The starting design is an antibody Fv set against a ferritin/DPS domain-containing protein from Alphaproteobacteria.

Target: MKNAAINGLSQCLAETYTLYLNTQKCHWNVEGPDFPALHLMFEKQYEILADYADVLAERIRGLGAYAPGSFKEFEDLSNVPQVEELGIPSEKMIKILLSGYDILIDSMQKTMKVAEKMTDVGTADILLGQIEQHQKTIWMLKSTLKDPT

Starting design: VH: EVQLVESGGGLVQPGGSLRLSCVASGLTLSDYTMSWVRQAPGKGLEWVSAIRGKGGRTYYSDSVKGRFTISRDSSMNTLYLQMDSLRVEDTAVYFCAREGDDDDDDSDDYSVYFEYWGQGTLVTVSS VL: QSVVTQPPSVSAAPGQKVTISCSGGSFNIKYFDVSWYQQLPGTAPKLLIYDNNKRPSGIPDRFSGSKSGTSATLDITGLQTGDEADYYCGTDEPNSYGIVFGGGTKLTVL

In silico complex, binder last:
Amino acid sequence: MKNAAINGLSQCLAETYTLYLNTQKCHWNVEGPDFPALHLMFEKQYEILADYADVLAERIRGLGAYAPGSFKEFEDLSNVPQVEELGIPSEKMIKILLSGYDILIDSMQKTMKVAEKMTDVGTADILLGQIEQHQKTIWMLKSTLKDPT
Amino acid sequence: EVQLVESGGGLVQPGGSLRLSCVASGLTLSDYTMSWVRQAPGKGLEWVSAIRGKGGRTYYSDSVKGRFTISRDSSMNTLYLQMDSLRVEDTAVYFCAREGDDDDDDSDDYSVYFEYWGQGTLVTVSS
Amino acid sequence: QSVVTQPPSVSAAPGQKVTISCSGGSFNIKYFDVSWYQQLPGTAPKLLIYDNNKRPSGIPDRFSGSKSGTSATLDITGLQTGDEADYYCGTDEPNSYGIVFGGGTKLTVL
């Protein structure tokens, strides 16, 4: 149970960091008529992800475990796929990021269930707050798409 | 009337090279994203490569990356697929396909579907 | 994740309805548009449905598509013997440029 919560938090950290790097790559490489808006939006979004990674890592430390913190560890733990190519159309970038947020939220919801069973209110509260912000981010990304369906 | 006609298929040994051509009529290739899609005998469809209309940016599936090169010649209205270092698993019918027009925007719209298909050309890679 | 699954076969009598499913992981199909293709024996694929539910000109309305969550369906009503074919769904690769096709569904009209 305690190891399951730490393992879940470590997966959430890896996925948060992968999504951070993906969003930052999109920020650097986005092209087209929507560049000014997307460049700024992606920057704000990866700044949130960076802050959230720190919160997750420190919670792992607070539970008495070491936090993962290398590219190899994050690659091994994350179910969020890395952005593979340069020059991806901006609409595709947004869809890729949306998919990544869904994976992260699923991991967070599973980890929150484990924390609740352990009466770990601190971990559950952190994850709930991050899920709510990520749902807001999903709304903003969806609102940017021309044809989300 | 849009027509896509592939040619250049044939029998080749593993490690060999082959160049496929797709001659288009009824459309200007450089206005559209063009793809190669292949189908191994008795198997399903597999996307291989694409070249975007504007800018000519190219994309490859992982299975062919580094071995295949997509290109076009706008004066001949012809799409090419240069296939190097061929393997037995590259044996397939190769189709030339045009991505659909995402209504009225050609820059940042992304909806990958294939509105027009050629009839295919068979590539057999065998000792 | 980049798995797109179709049933390997479906069948029904002439005049009946069939439904062909196309499903993937949560990120493959939920946010990406689905297209459907008919491949008659010995021919090239033909587009039936694009953008989840739109028909190109010349495709009869007895072919319809829909998408809900991580699943998409092609419905074919008023089945005809000429509808015997392989049917493929296609959707975007989740993290790179490209399309991923389902494994195909063989429709038999009995």

Numbering runs sequentially along each chain. Binder residues are marked VH or VL, and unmarked residues are the target's. CDR-L1 lies along the target helix bearing Lys95, Asp102 and Ile103, with CDR-H3 at its Glu91 end. CDR-L3 and CDR-H2 meet the neighbouring loop around Glu84 and Glu85. All structures and binding outcomes here are computed, not measured.

Each variant is built on the best design so far, called the parent.

## Variant 1

Q: VL Phe32 rests against Lys92 and Lys95, and the VL Glu93 backbone hydrogen-bonds to Lys92. What does VL F32W/E93D do?

A: Predicted binding is weaker. No reliable pose emerges, so contacts cannot explain the loss, though tryptophan may be too bulky here.

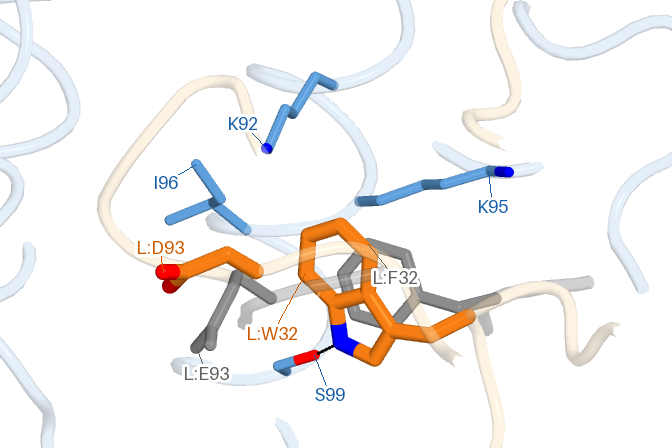
VL F32W/E93D near Lys92 and Lys95, with old side chains gray, new ones orange and target residues blue. Dashes in these pictures mark polar contacts in a single prediction; some don't hold up in repeat predictions, and the text doesn't count them.

## Variant 2

Q: VL Phe27 touches Ile103, and VL Lys30 forms a salt bridge with Asp102. How does VL F27W/K30H fare?

A: Computed binding goes down, and the binder's placement is uncertain. Mostly neutral histidine would probably weaken the salt bridge, but the larger ring could also be responsible.

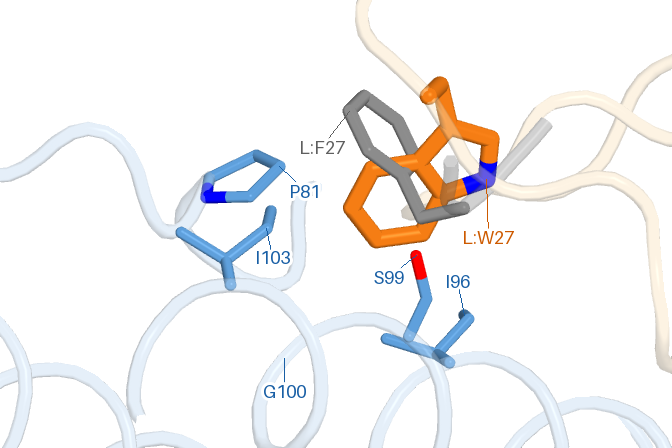
VL F27W, laid onto the parent's pose, near Ser99 and Ile103.

## Variant 3

Q: VH Arg52 grazes Pro89, while VH Tyr59 lies against Glu85 and hydrogen-bonds to the Gly87 backbone. What follows from VH R52Y/Y59L?

A: Predicted affinity is much lower, with no dependable pose. Removing a positive charge and a hydrogen-bonding ring plausibly suits this acidic loop poorly.

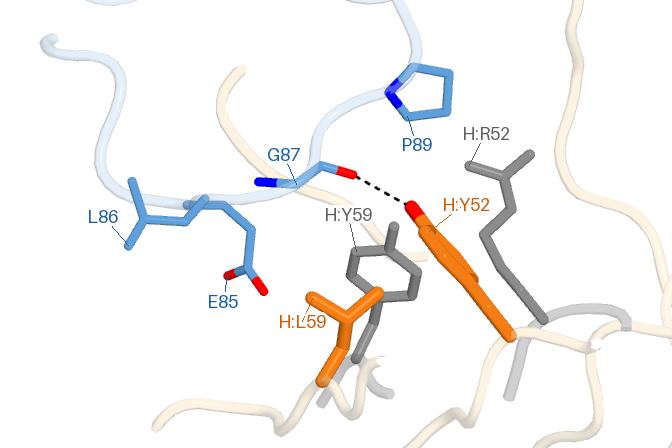
VH R52Y/Y59L near Glu85, Gly87 and Pro89.

## Variant 4

Q: VH Asp108 sits near the like-charged Asp34. VL Tyr31 contacts Leu98, Ser99 and Lys142 and hydrogen-bonds to Asp102. What about VH D108S with VL Y31M?

A: This is expected to be a much weaker binder, and it cannot be placed with confidence. Losing tyrosine's ring and hydroxyl probably outweighs any relief of repulsion.

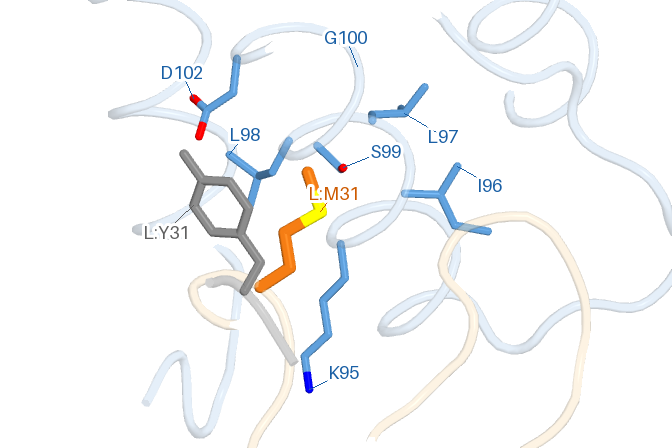
VL Y31M, laid onto the parent's pose, near Leu98, Ser99 and Asp102.

## Variant 5

Q: VH Arg57 lies against Gly87, and VL Phe32 against Lys92 and Lys95. What happens with VH R57Y and VL F32L?

A: Predicted binding is essentially unchanged, so the start remains the parent. VH Tyr57 still meets Gly87, VL Leu32 only brushes Lys92, and VH Arg52 gains a hydrogen bond to the Gly87 backbone. Gains and losses may cancel.

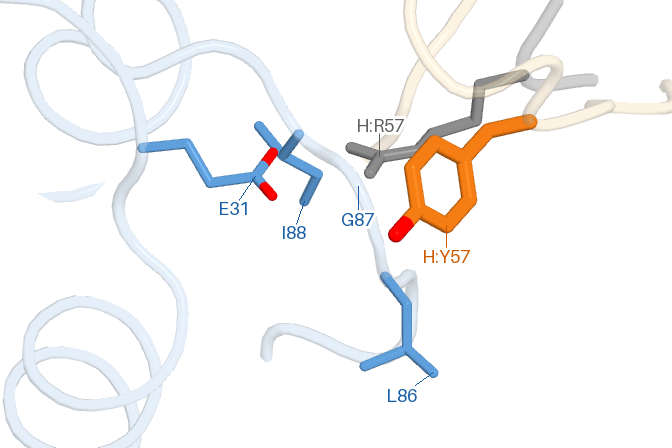
VH R57Y beside Leu86 and Gly87.

## Variant 6

Q: VL Asn95 touches Pro81 and pairs backbones with Glu84. VL Tyr97 touches Pro89, and its backbone hydrogen-bonds to Glu85. What does VL N95R/Y97G do?

A: Computed binding goes up, and this becomes the parent. VL Arg95 keeps the backbone pairing and forms a salt bridge with Glu75, while VL Gly97 scarcely reaches Glu85. The binder shifts, giving up Gly87 contacts but forming salt bridges from VH Arg52 to Glu85 and VH Lys65 to Glu84. Better charge pairing is the likely reason, perhaps with glycine making room.

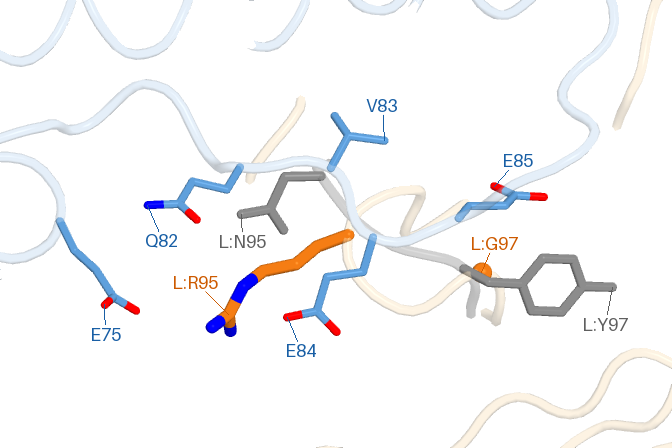
VL N95R/Y97G near Glu75, Glu84 and Glu85, with the old binder laid onto the new pose.

## Variant 7

Q: VH Tyr59 now meets Glu85 and hydrogen-bonds to the Leu86 backbone, and VL Gly97 skims Glu85. How does VH Y59R with VL G97K fare?

A: Predicted binding is reduced. VL Lys97 pairs with Glu84, but the salt bridges of VH Lys65 and VL Arg95 disappear, and VH Arg59 approaches the positive Lys92. The added charges seem to compete with existing pairs.

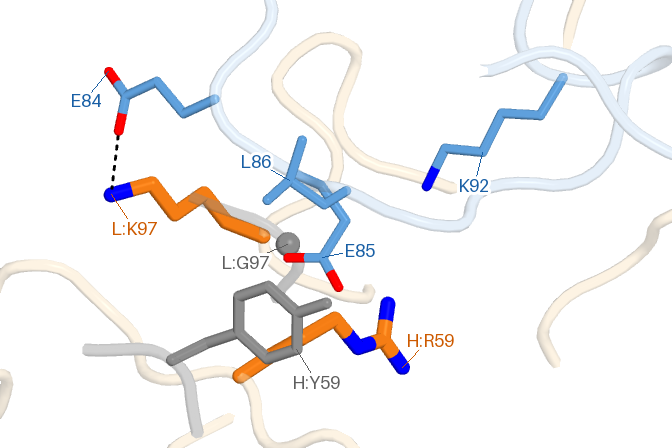
VH Y59R and VL G97K near Glu84, Glu85 and Lys92.

## Variant 8

Q: VH Tyr110 rests on Pro89 and Lys92, and VL Ser26 lightly touches Pro81 and Ile103. What follows from VH Y110Q with VL S26M?

A: Predicted affinity is about level, and the parent stays. VH Gln110 keeps only Pro89, while VL Met26 settles against Pro81, possibly compensating.

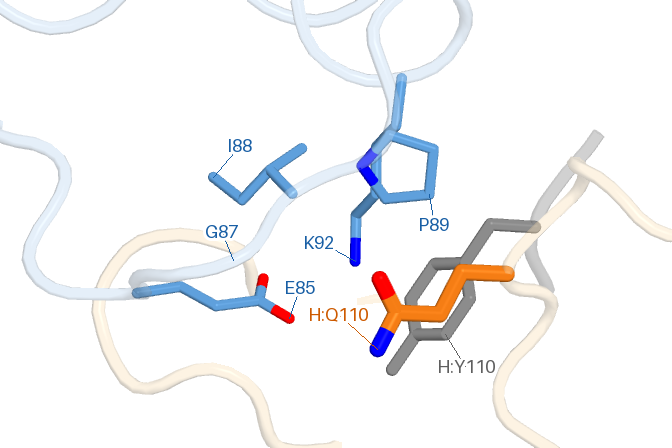
VH Y110Q near Pro89 and Lys92.

## Variant 9

Q: VH Ser107 hydrogen-bonds to Glu91, and VL Asn28 grazes Ser99. What about VH S107G with VL N28I?

A: Predicted binding is stronger, and both changes carry forward. Neither new residue holds a steady target contact, but VL Phe27 gains Asp106, VL Pro94 gains Pro81, and VL Arg95 presses against Glu84. The benefit may come indirectly, through loop shape.

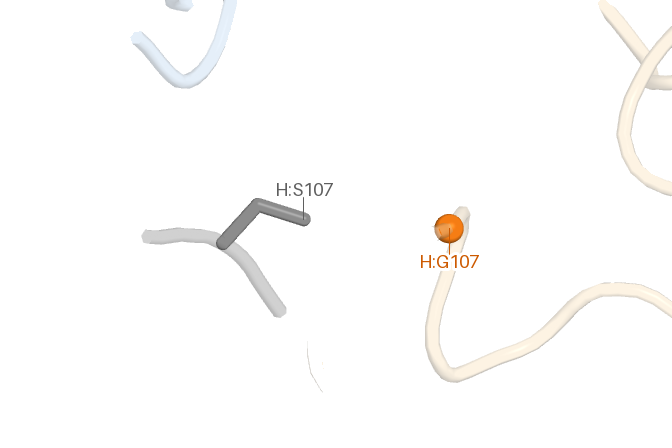
VH S107G, with the old binder laid onto the new pose and no target residue near enough to draw.

## Variant 10

Q: VL Ser26 touches Ile103, and VL Phe27 spans Asp102, Ile103 and Asp106. What does VL S26D/F27I do?

A: Computed binding goes down sharply. VL Asp26 has no stable contact, VL Ile27 reaches only Ile103, and VL Arg95 loses Glu75. Isoleucine probably covers the helix less well than a flat ring, and aspartate may be unwelcome near its acids.

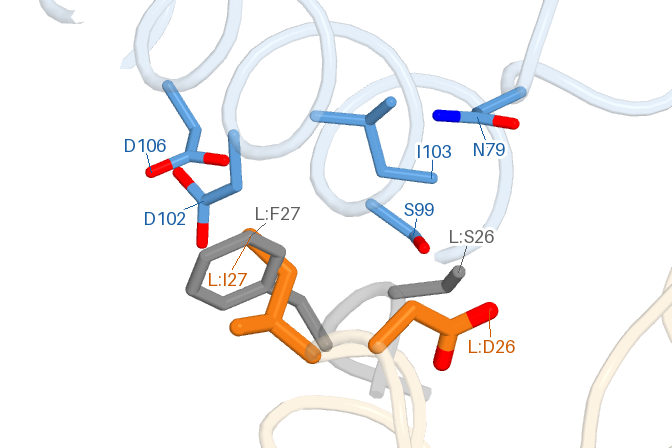
VL S26D/F27I near Asp102, Ile103 and Asp106.

## Variant 11

Q: VL Tyr31 lies across Lys95, Leu98 and Ser99 and hydrogen-bonds to Asp102, while VL Ser96 brushes Glu85. How does VL Y31V/S96T fare?

A: Predicted binding is far weaker. VL Val31 loses Leu98 and Asp102, whereas VL Thr96 sits much as serine does. That points to valine, which is short and has no hydroxyl, as the likelier cause.

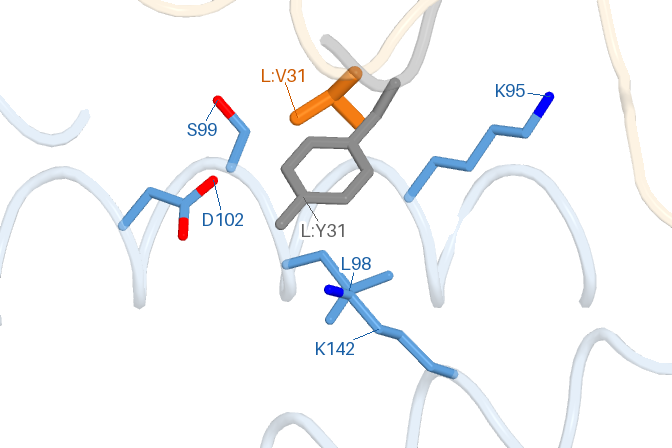
VL Y31V near Lys95, Leu98, Ser99 and Asp102.

## Variant 12

Q: VH Arg57 touches Leu86. VH Tyr110 contacts Pro89 and Glu91 and hydrogen-bonds to Lys95. What happens with VH R57Y/Y110F?

A: Predicted affinity is higher, making this the parent. VH Tyr57 lies against Leu86 and hydrogen-bonds to its backbone, as VH Tyr59 lets go of the loop. VH Phe110 rests on Glu91, Lys92 and Lys95, whose hydrocarbon stems plausibly suit a nonpolar ring. Either change could supply the gain.

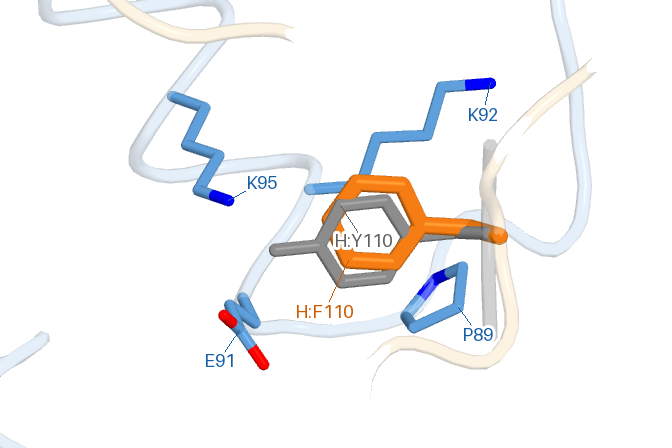
VH Y110F near Glu91, Lys92 and Lys95.

## Variant 13

Q: VH Phe110 covers Glu91, Lys92 and Lys95, and VL Phe32 meets those lysines and Ile96. What follows from VH F110D with VL F32Y?

A: Predicted binding is greatly reduced. VH Asp110 loses the packing and sits near Glu91, while VL Tyr32 only skims Lys95 and Ile96. Charge repulsion and looser packing probably both contribute.

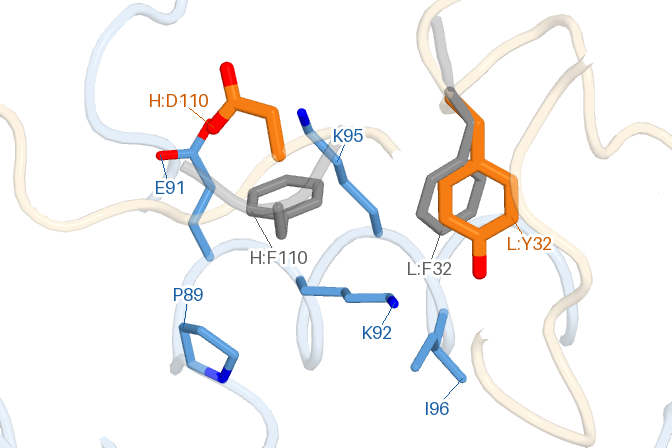
VH F110D and VL F32Y near Glu91, Lys92, Lys95 and Ile96.

## Variant 14

Q: With VH Phe110 on Glu91, Lys92 and Lys95, and VL Ser96 grazing Glu85, what do VH F110Y and VL S96I do?

A: Computed binding holds about steady, and neither change is kept. VH Tyr110 retains Glu91 and Lys92, and VL Ile96 stays peripheral. VL Arg95 loses Glu75 but gains Pro81. Either ring appears acceptable at VH 110.

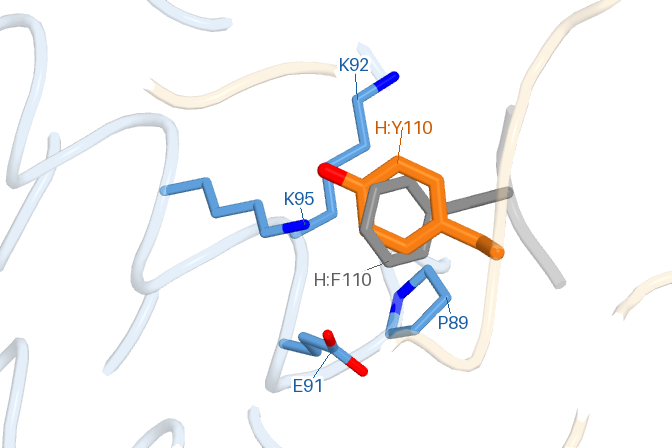
VH F110Y near Glu91, Lys92 and Lys95.

## Variant 15

Q: VL Arg95 forms salt bridges with Glu75 and Glu84 and pairs backbones with Glu84 and Glu85. VH Phe110 covers Glu91, Lys92 and Lys95. What about VH F110L with VL R95S?

A: The variant is expected to be a far weaker binder. VL Ser95 touches Pro81 and keeps the Glu84 backbone pairing, but has no charge for salt bridges. VH Leu110 trades Lys95 for Pro89. The missing charge is a likely cause, though the missing ring may matter too.

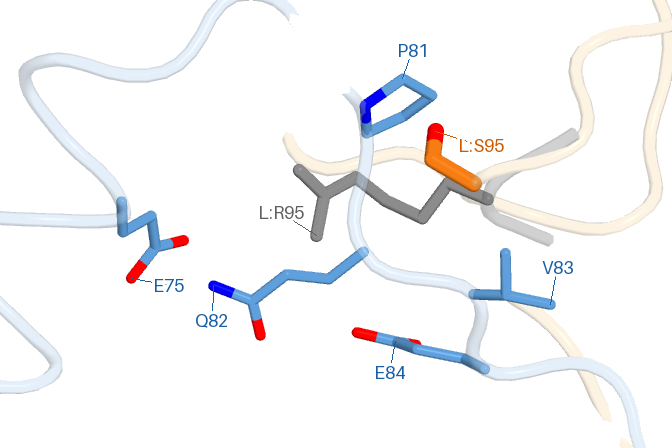
VL R95S near Glu75, Pro81 and Glu84.

## Variant 16

Q: VL Tyr31 lies along the helix from Lys95 to its hydrogen-bond partner Asp102, and VL Gly97 just reaches Glu85 and Lys92. How does VL Y31K/G97N fare?

A: Predicted affinity is far lower, and no trustworthy pose shows why. Lysine may replace the ring poorly beside Lys95 and Lys142, and asparagine may crowd the target loop.

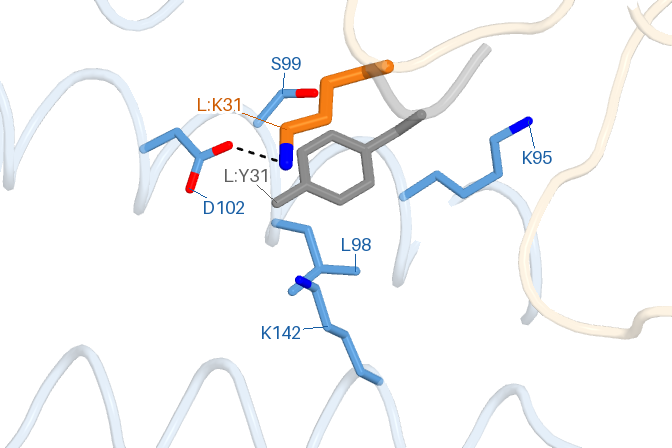
VL Y31K near Lys95, Asp102 and Lys142.

## Variant 17

Q: VL Phe27 covers Asp102, Ile103 and Asp106, and VL Gly97 brushes Glu85 and Lys92. What does VL F27L/G97N do?

A: Computed binding goes down steeply. VL Leu27 loses Asp106, and VL Asn97 skims Glu85 through Pro89 as well as Lys92. The binder shifts, parting VL Arg95 from Glu75 and VH Phe110 from Lys95. Reduced helix coverage and crowding at the loop are both plausible causes.

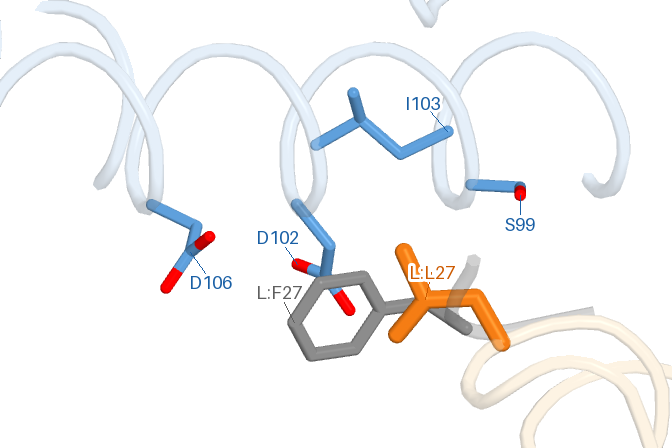
VL F27L near Asp102, Ile103 and Asp106.

## The resulting design

Variant 12 is the best overall, with predicted binding far stronger than the start's. It carries VH R57Y/S107G/Y110F and VL N28I/N95R/Y97G.

Final design: VH: EVQLVESGGGLVQPGGSLRLSCVASGLTLSDYTMSWVRQAPGKGLEWVSAIRGKGGYTYYSDSVKGRFTISRDSSMNTLYLQMDSLRVEDTAVYFCAREGDDDDDDGDDFSVYFEYWGQGTLVTVSS VL: QSVVTQPPSVSAAPGQKVTISCSGGSFIIKYFDVSWYQQLPGTAPKLLIYDNNKRPSGIPDRFSGSKSGTSATLDITGLQTGDEADYYCGTDEPRSGGIVFGGGTKLTVL

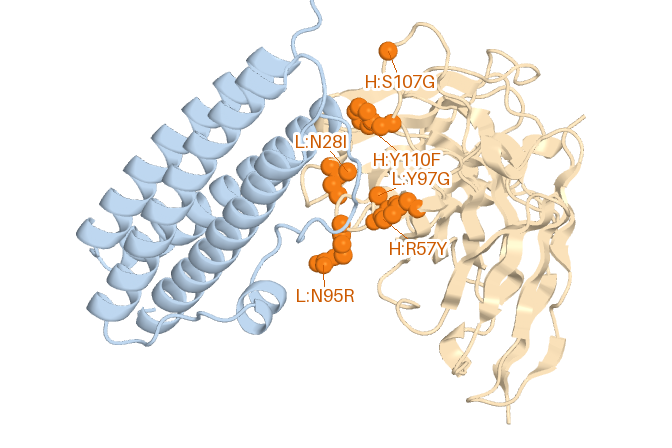
The final complex, with the target pale blue, the binder pale orange and side chains that differ from the start as orange spheres.

Because the changes come in pairs, preferences at single positions are inferences. Along the target helix, the predictions favor aromatic rings: phenylalanine at VL 27 over Ile103, tyrosine at VL 31 hydrogen-bonding to Asp102, and phenylalanine or tyrosine at VH 110, although glutamine is tolerated there in one pairing. VL Phe32 adds packing against Lys92 and Lys95, and VL Lys30 pairs with Asp102.

At the acidic loop, they favor well-placed positive charges, with VL Arg95 reaching Glu84 and nearby Glu75, VH Arg52 meeting Glu85, and VH Lys65 meeting Glu84. Tyrosine at VH 57 suits Leu86, and glycine at VL 97 appears to leave useful room. The predictions argue against removing the rings at VL 27 and VL 31, enlarging VL 32, placing an acid beside Glu91, or adding positive charges that compete with established salt bridges.